Mutations in a nanobody modelled against a Ruminococcus excisionase-family protein

A phenylalanine close to the C-terminus was the most distinctive residue of the site, which comprised helical surfaces and a short glycine-containing loop. The target was an excisionase-family DNA binding domain-containing protein from Ruminococcus, possibly represented by just one domain, and the binder was a 112-residue nanobody (VHH). All structures and outcomes reported here were computed, and none was measured experimentally.

Target sequence: MLTREQKETMLNQILELMTAIAYDEPVENAPAPTEKKTEKVKMLTVKECTELIEGLSEHTVRMLVAQNKIKYIRTGEGVRGKILVNKADLLNYFQN

Starting nanobody: EVQLVESGGGLVQAGGSLRLSCVASGITLSNKESAWYRQPPGNERDWVATIFFKKTLYADSVKGRFTVSRDNAKNTLYLQMNSLEPEDTATYYCWDNKHKIWGQGTLVTVSS

Predicted structure:
């Protein structure tokens, strides 16, 4: 739960970062709000999944998606886009 | 001389059960992907079930009735088939994805 002052502080930090991005300004001393983005969200194609996990077939990746066993997204502007699989979720699925 | 040999097929009444076995020789089954497929008479080979590490997946048509398992000590893949229906009639094949090999198949006939 955040206090009003905490919300305002966080909002100001977000605005400063957005301004720096928008004006291509270096923000060398801006506090990194967190390192929560240090682990990049990486999405993989079906083929890339089989390259990451030795022995996994494209058929099995497609079945995992079709049966909602792993998280995925569609890409594209309202057109049926390609299926991209969340790398971390794929790895976590097989760790259990 | 790598091969997979299926067994356990036969004639069974609808509602019955069979357990198929697939014994590997010349290779060691691993925790990698192994699968069962089936080819109904006059049709294409269809996916049935997959086992990879500790995870199993099934085709919707067999979910809840079939169970795939693997015994690495016996180098054997299994398919337990319960509540069999005439539509399950097919030649059943095992598949090892690492070595890209098929077994020779075992025929399952389910009579009504």

Residues were numbered sequentially along each chain, not by an antibody scheme. In the starting model, the binder's CDR1 residues Lys32 and Glu33 and its CDR3 residue Asn97 met the target loop around Gly55 and Ser57. CDR2 ran from that loop across the target's Phe94 to the helix carrying Met63, Leu64 and Gln67, while framework Trp47 rested against target His59 and Met63. Each mutant was built from, and compared with, the best design at that point, termed the incumbent. All mutations were in the binder.

Introducing Lys55Arg into CDR2 decreased the predicted affinity for the target. The lysine had lain against the target's Tyr93, Phe94 and Asn96. Arginine stayed on Tyr93 and hydrogen-bonded to its backbone, but left the other two residues, suggesting that the new bond did not make up for the lost packing. The starting design remained the incumbent.

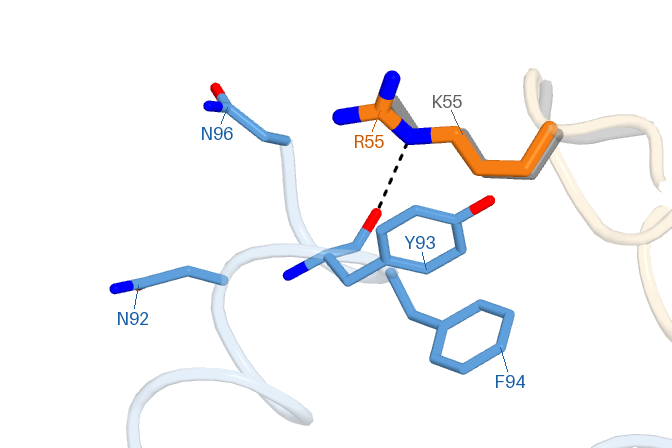
Lys55Arg beside target Tyr93, Phe94 and Asn96, with the old side chain in gray, the new one in orange and target residues in blue. Throughout, dashed lines are the polar contacts of just the one model drawn; some don't hold up in repeat predictions, and the text doesn't count them.

After Phe52Ile in CDR2, the predicted affinity was higher. Phenylalanine had spanned the target's Ile53, Gly55, Leu56 and Phe94. Isoleucine touched only Leu56 and Phe94, and the neighbouring binder residue Phe53 picked up the contact with target Ile53. A compact, branched side chain may have fitted this hydrophobic patch better than a flat ring. This mutant became the incumbent.

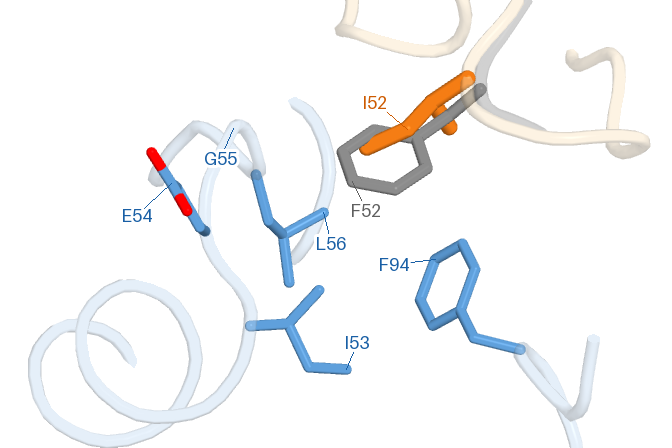
Phe52Ile with target Ile53, Gly55, Leu56 and Phe94.

Following Phe53Arg in CDR2 and Asn97His in CDR3, predicted binding was enhanced. Arginine only grazed the target's Ile53, Glu54 and Phe94, whereas phenylalanine had sat against Ile53 and Phe94. Histidine stayed beside target Ser57 but lacked the asparagine's hydrogen bond to the Gly55 backbone. These sparser contacts did not explain the gain, and neither mutation could be credited alone. Both were carried forward.

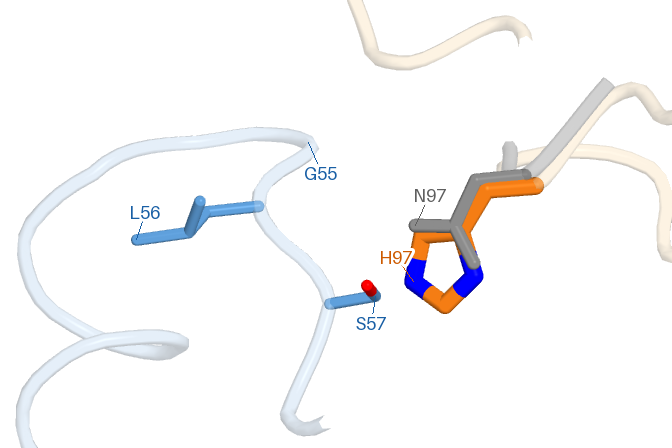
Asn97His with target Gly55, Leu56 and Ser57.

Introducing Lys54His and Lys55Arg in CDR2, with the reversion His97Asn, left the predicted affinity essentially unchanged. Lys54 had touched only the target's Asn96; histidine also reached Phe94 and hydrogen-bonded to the Asn96 backbone. Arg55 matched Lys55, which in this incumbent already bonded to the Tyr93 backbone and touched Tyr93 and Phe94. Asn97 recovered its bond to Gly55, but the binder's Lys32 lost its packing with target Glu54 and Gly55 and its salt bridge to Glu54. Gains and losses may have cancelled, and the incumbent was kept.

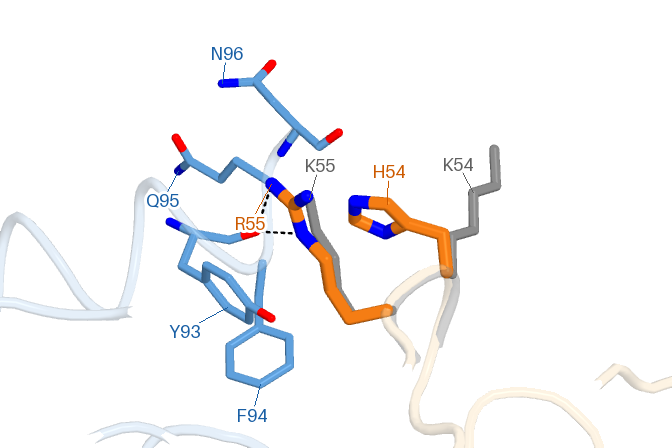
Lys54His and Lys55Arg with target Tyr93, Phe94 and Asn96.

After Glu33Leu in CDR1 and Leu57Thr in CDR2, the predicted affinity was far lower, and the binder could not be placed reliably. Glu33 had hydrogen-bonded to the target's Ser57 and Thr60 and to the loop backbone, while Leu57 had lain against target Leu64 and Lys69. Leucine cannot accept side-chain hydrogen bonds as a carboxylate does, and threonine offers less hydrophobic surface than leucine. Either loss could have been responsible, and the mutant was discarded.

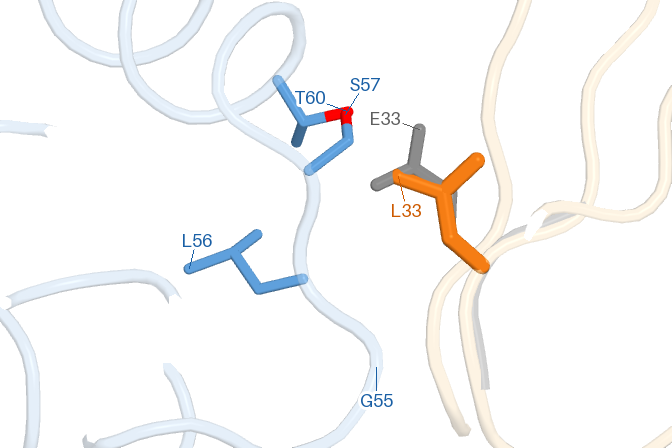
Glu33Leu laid onto the incumbent's pose, with target Gly55, Ser57 and Thr60.

Following Leu29Ile in CDR1 and Lys54His, predicted binding was largely unaltered. Neither side chain at position 29 made persistent contact with the target. His54 again added contact with target Phe94 and a hydrogen bond to the Asn96 backbone, but with no evident benefit, so the incumbent stood.

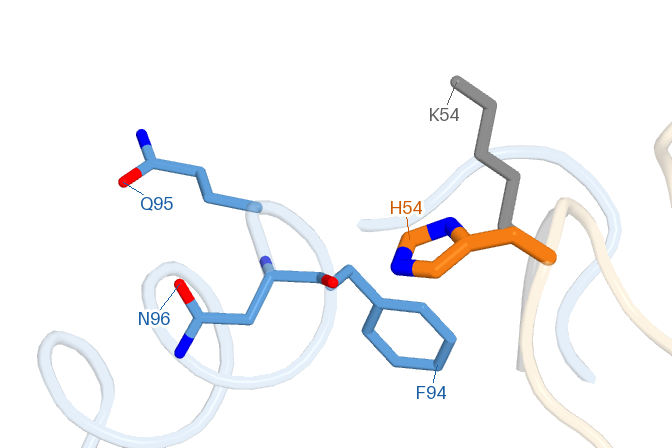
Lys54His with target Phe94, Gln95 and Asn96.

Introducing Lys54His alone left the predicted affinity about the same. Histidine retained the lysine's contact with target Asn96 and bonded to its backbone, this time without reaching Phe94. A hydrogen bond at the end of a chain, where water probably competes well, may have been worth little by itself. The mutation was not adopted.

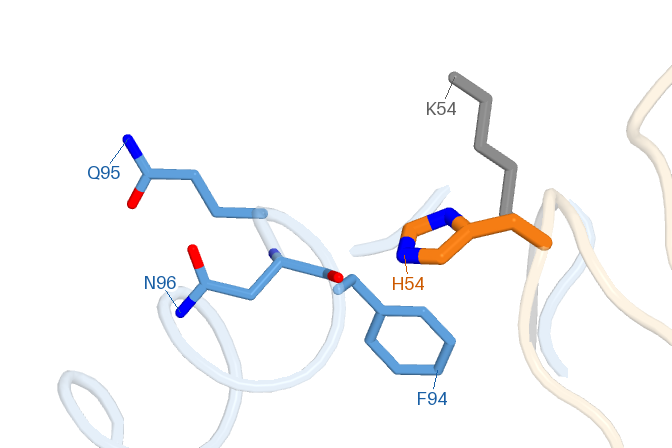
The single mutation Lys54His near target Phe94 and Asn96.

After Lys55Arg alone, the predicted affinity was again about the same. Both long, basic side chains hydrogen-bonded to the target's Tyr93 backbone and lay along Tyr93 and Phe94. Arginine had given up Phe94 in the starting design, and keeping it here may explain why the exchange now cost nothing. The incumbent did not change.

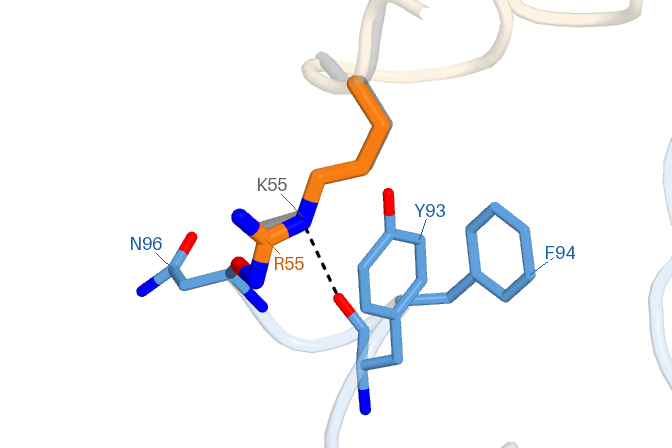
Lys55Arg with target Tyr93, Phe94 and Asn96.

Following Arg53Met in CDR2 and Lys55Arg, predicted binding was essentially unaltered. Methionine settled against target Phe94, which Arg53 had only brushed, and the binder's His97 gained contact with target Gly55. Arg55 again reproduced the lysine's interactions. Firmer hydrophobic contact from position 53 thus brought no apparent advantage, and the incumbent was retained.

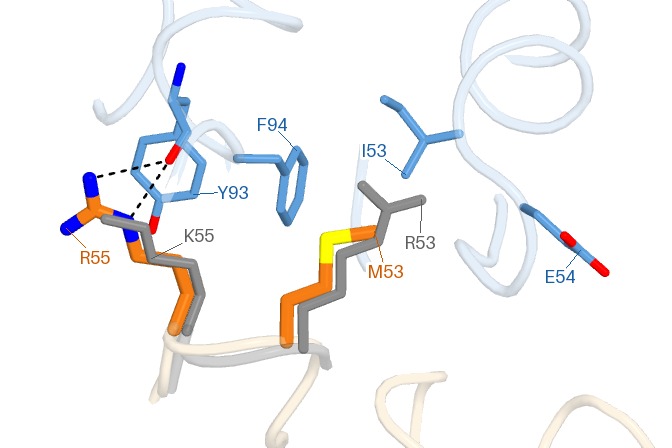
Arg53Met and Lys55Arg with target Ile53, Glu54, Tyr93 and Phe94.

Introducing Lys54His and Lys55Arg together with Lys98His in CDR3 increased the predicted affinity. His54 touched the target's Phe94 and Asn96 and bonded to the Asn96 backbone, while Arg55 preserved the interactions with Tyr93 and Phe94. Position 98 had no lasting target contact before or after. Each CDR2 mutation had been neutral alone in this incumbent, so the gain may have come from their combination, from an indirect effect of His98, or from both. The triple mutant became the incumbent.

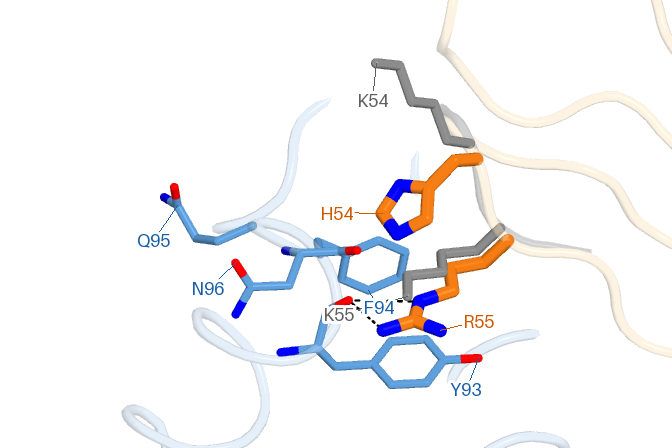
Lys54His and Lys55Arg beside target residues Tyr93 to Asn96.

After Ile52Tyr, Arg53Ile and Tyr58Thr, all in CDR2, the predicted affinity was lower. Tyrosine kept the target's Leu56 and Phe94, spread over Ile53, Glu54 and Gly55, and bonded to the Glu54 backbone. However, binder positions 53, 54 and 55 all lost contact with Phe94, and Glu33 lost its main-chain bond to Gly55. Thr58 preserved the backbone bond to target Gln67, while target Lys69 came against the binder's Leu57 and close to its like-charged Lys63. The larger ring may have displaced its neighbours, although its effect was not isolated. None of these mutations was kept.

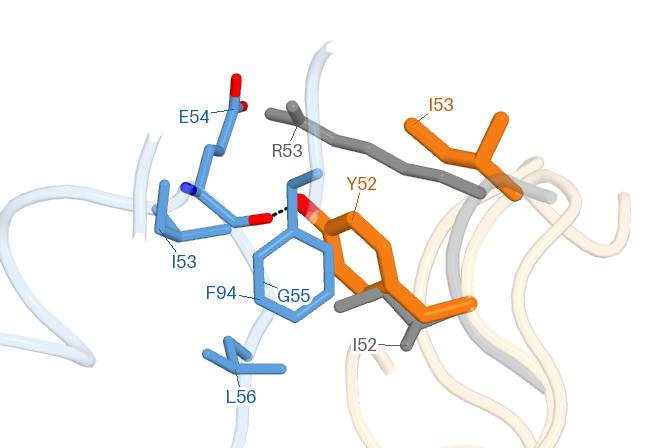
Ile52Tyr and Arg53Ile with target Ile53, Glu54, Gly55, Leu56 and Phe94.

Following Leu57Phe and Tyr58Ser, predicted binding was sharply reduced. Leu57 had rested on the target's Met63 and Leu64, whereas phenylalanine met Thr60 and Leu64. Ser58 still bonded to target Gln67 through its main chain. A rigid ring may have fitted the helix poorly, but removal of the tyrosine side chain could also have contributed. The incumbent stood.

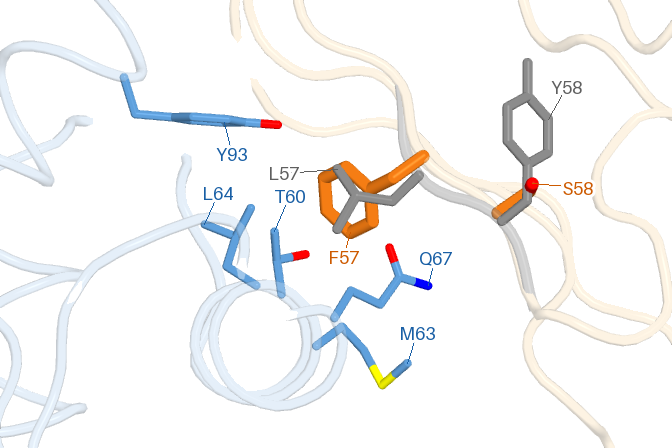
Leu57Phe and Tyr58Ser with target Thr60, Met63, Leu64 and Gln67.

Introducing Ile52His greatly decreased the predicted affinity. Histidine kept the isoleucine's contacts with target Leu56 and Phe94 and added a hydrogen bond to the Glu54 backbone. The likely cost lay in placing a polar ring against hydrophobic side chains, which that bond did not repay. Ile52 was retained.

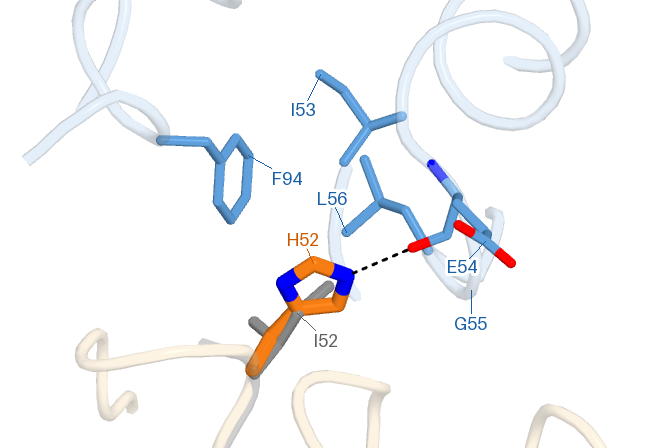
Ile52His with target Glu54, Leu56 and Phe94.

After Glu33Leu, Ile52Arg and Leu57Phe, the predicted affinity was far lower, and no dependable binding geometry emerged. The mutant removed the carboxylate that had engaged target Ser57 and Thr60, put a charge where isoleucine had met Leu56 and Phe94, and put a ring where leucine had met Met63 and Leu64. Each change was plausibly harmful, but their effects could not be separated. All were discarded.

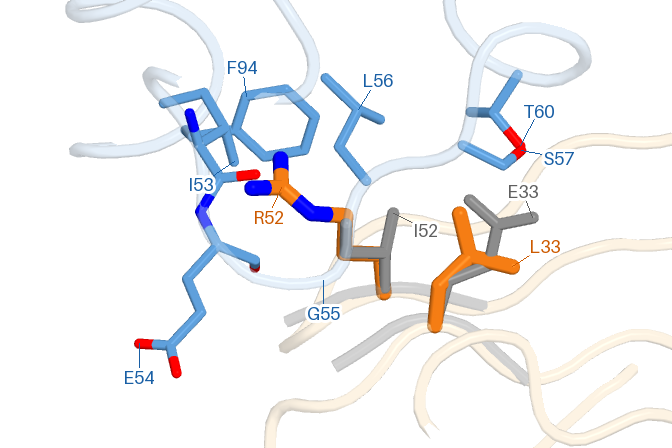
Glu33Leu and Ile52Arg laid onto the incumbent's pose, with target Leu56, Ser57, Thr60 and Phe94.

Following Leu57Ile, predicted binding was essentially unaltered. Isoleucine held on to target Leu64 but no longer touched Met63. The Met63 contact therefore appeared dispensable when the side chain remained branched, aliphatic and of the same size. With nothing gained, the incumbent kept Leu57.

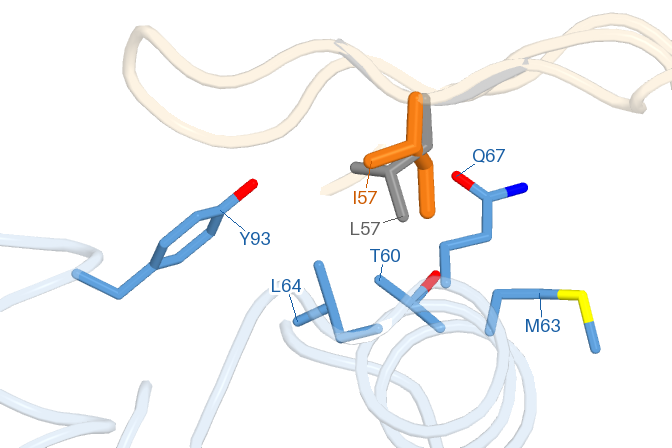
Leu57Ile with target Met63 and Leu64.

Introducing Arg53Pro, Tyr58Arg and His97Tyr greatly decreased the predicted affinity and left the binder's position uncertain. In the incumbent, Arg53 had touched target Phe94, the Tyr58 backbone had bonded to Gln67, and His97 had lain against Ser57. Proline may have distorted CDR2, or tyrosine may have crowded the target loop, but there was no reliable model against which to check either idea. The mutant was set aside.

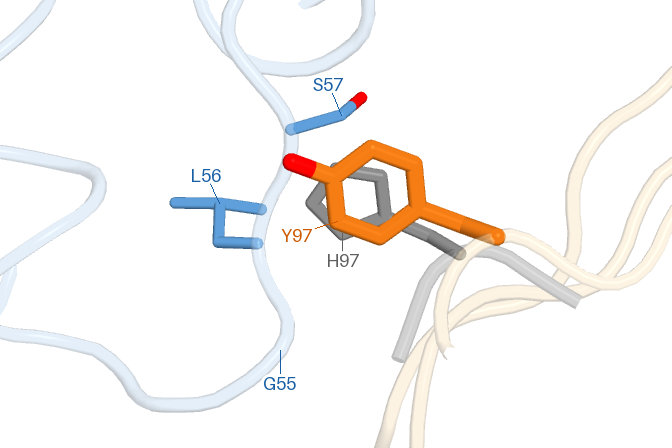
His97Tyr with target Gly55, Leu56 and Ser57.

After Leu57Met, the predicted affinity was lower. Like phenylalanine before it, methionine kept target Leu64 and exchanged Met63 for Thr60, and the binder's His54 lost its bond to the Asn96 backbone. Since isoleucine had given up Met63 without penalty, the likelier cause was a longer side chain reaching toward Thr60 and shifting CDR2. The incumbent was unchanged.

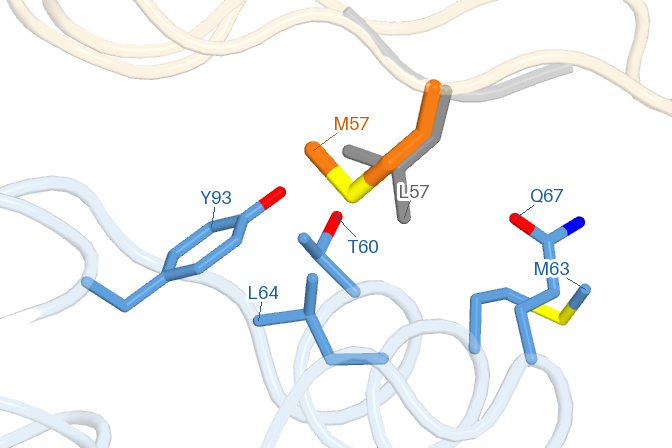
Leu57Met with target Thr60, Met63 and Leu64.

Following His54Asp and His97Asn, predicted binding was strongly reduced. Aspartate lost the histidine's contact with target Phe94 and its backbone bond to Asn96, which it now only skimmed. Asn97 regained its bond to target Gly55, but the binder's Lys32 and Glu33 lost their interactions with that glycine. His97Asn had earlier appeared in a neutral mutant, which cast suspicion on the short, acidic Asp54 without establishing it as the cause. Neither mutation was adopted.

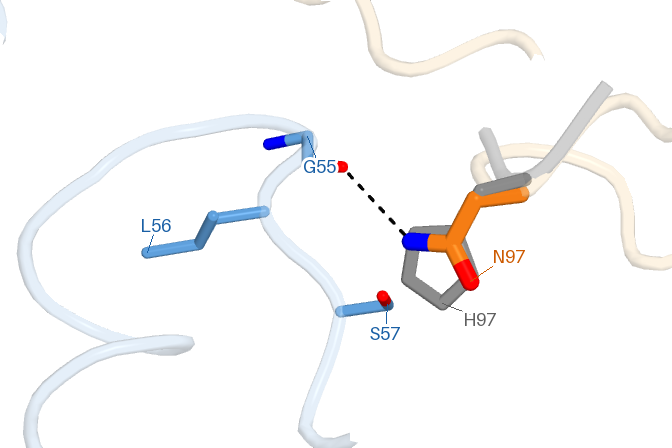
His97Asn with target Gly55, Leu56 and Ser57.

Introducing Glu33Pro, Ile52Thr and Leu57Trp greatly decreased the predicted affinity, and the complex could not be modelled with confidence. Proline has neither the carboxylate nor the backbone NH that glutamate offered the target loop. Threonine made the contact with target Leu56 and Phe94 smaller and more polar, and tryptophan was much bulkier than the leucine beside Met63 and Leu64. Any of these could have contributed, and the incumbent was kept.

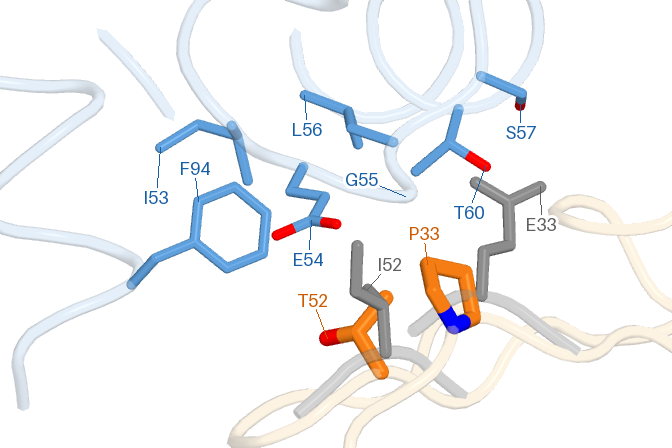
Glu33Pro and Ile52Thr laid onto the incumbent's pose, with target Gly55, Leu56, Ser57, Thr60 and Phe94.

The best design overall carried Phe52Ile, Phe53Arg, Lys54His, Lys55Arg, Asn97His and Lys98His. Its predicted binding was far better than that of the starting nanobody, although its interface was modelled with only moderate confidence.

Final nanobody: EVQLVESGGGLVQAGGSLRLSCVASGITLSNKESAWYRQPPGNERDWVATIIRHRTLYADSVKGRFTVSRDNAKNTLYLQMNSLEPEDTATYYCWDHHHKIWGQGTLVTVSS

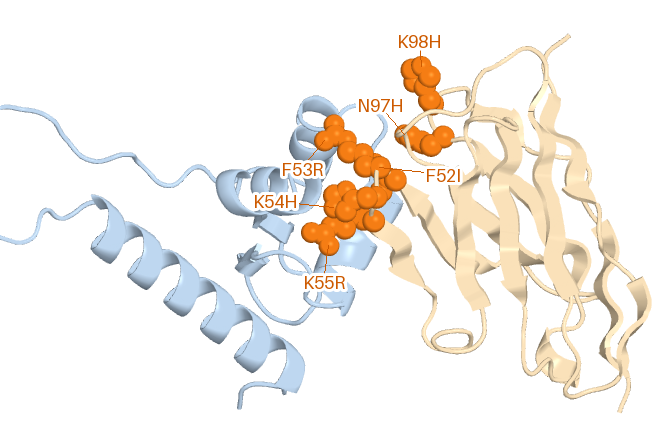
The final complex, with the target in pale blue, the binder in pale orange and side chains that differ from the start as orange spheres.

For this target, the predictions favored compact aliphatic side chains at two binder positions: isoleucine at 52, against the target's Leu56 and Phe94, and leucine or isoleucine at 57, against Leu64. They also favored keeping Glu33 as a hydrogen-bond partner for target Ser57 and Thr60, although it was only ever replaced alongside other mutations. Around the target's Tyr93, Phe94 and Asn96, the preferred design placed histidine at 54 and a long basic residue at 55, while position 53 tolerated arginine or methionine. His97 and His98 came with improved mutants but had no demonstrated benefit of their own. Lys32, salt-bridged to target Glu54, and Trp47, against His59 and Met63, completed the interface but were never varied.

The predictions argued against rings or polar groups at 52, longer or bulkier side chains at 57 and, less certainly, an acid at 54 or replacement of Tyr58. Extra hydrogen bonds to the target backbone did not reliably improve predicted binding, and were best not sought at the expense of hydrophobic fit around Phe94.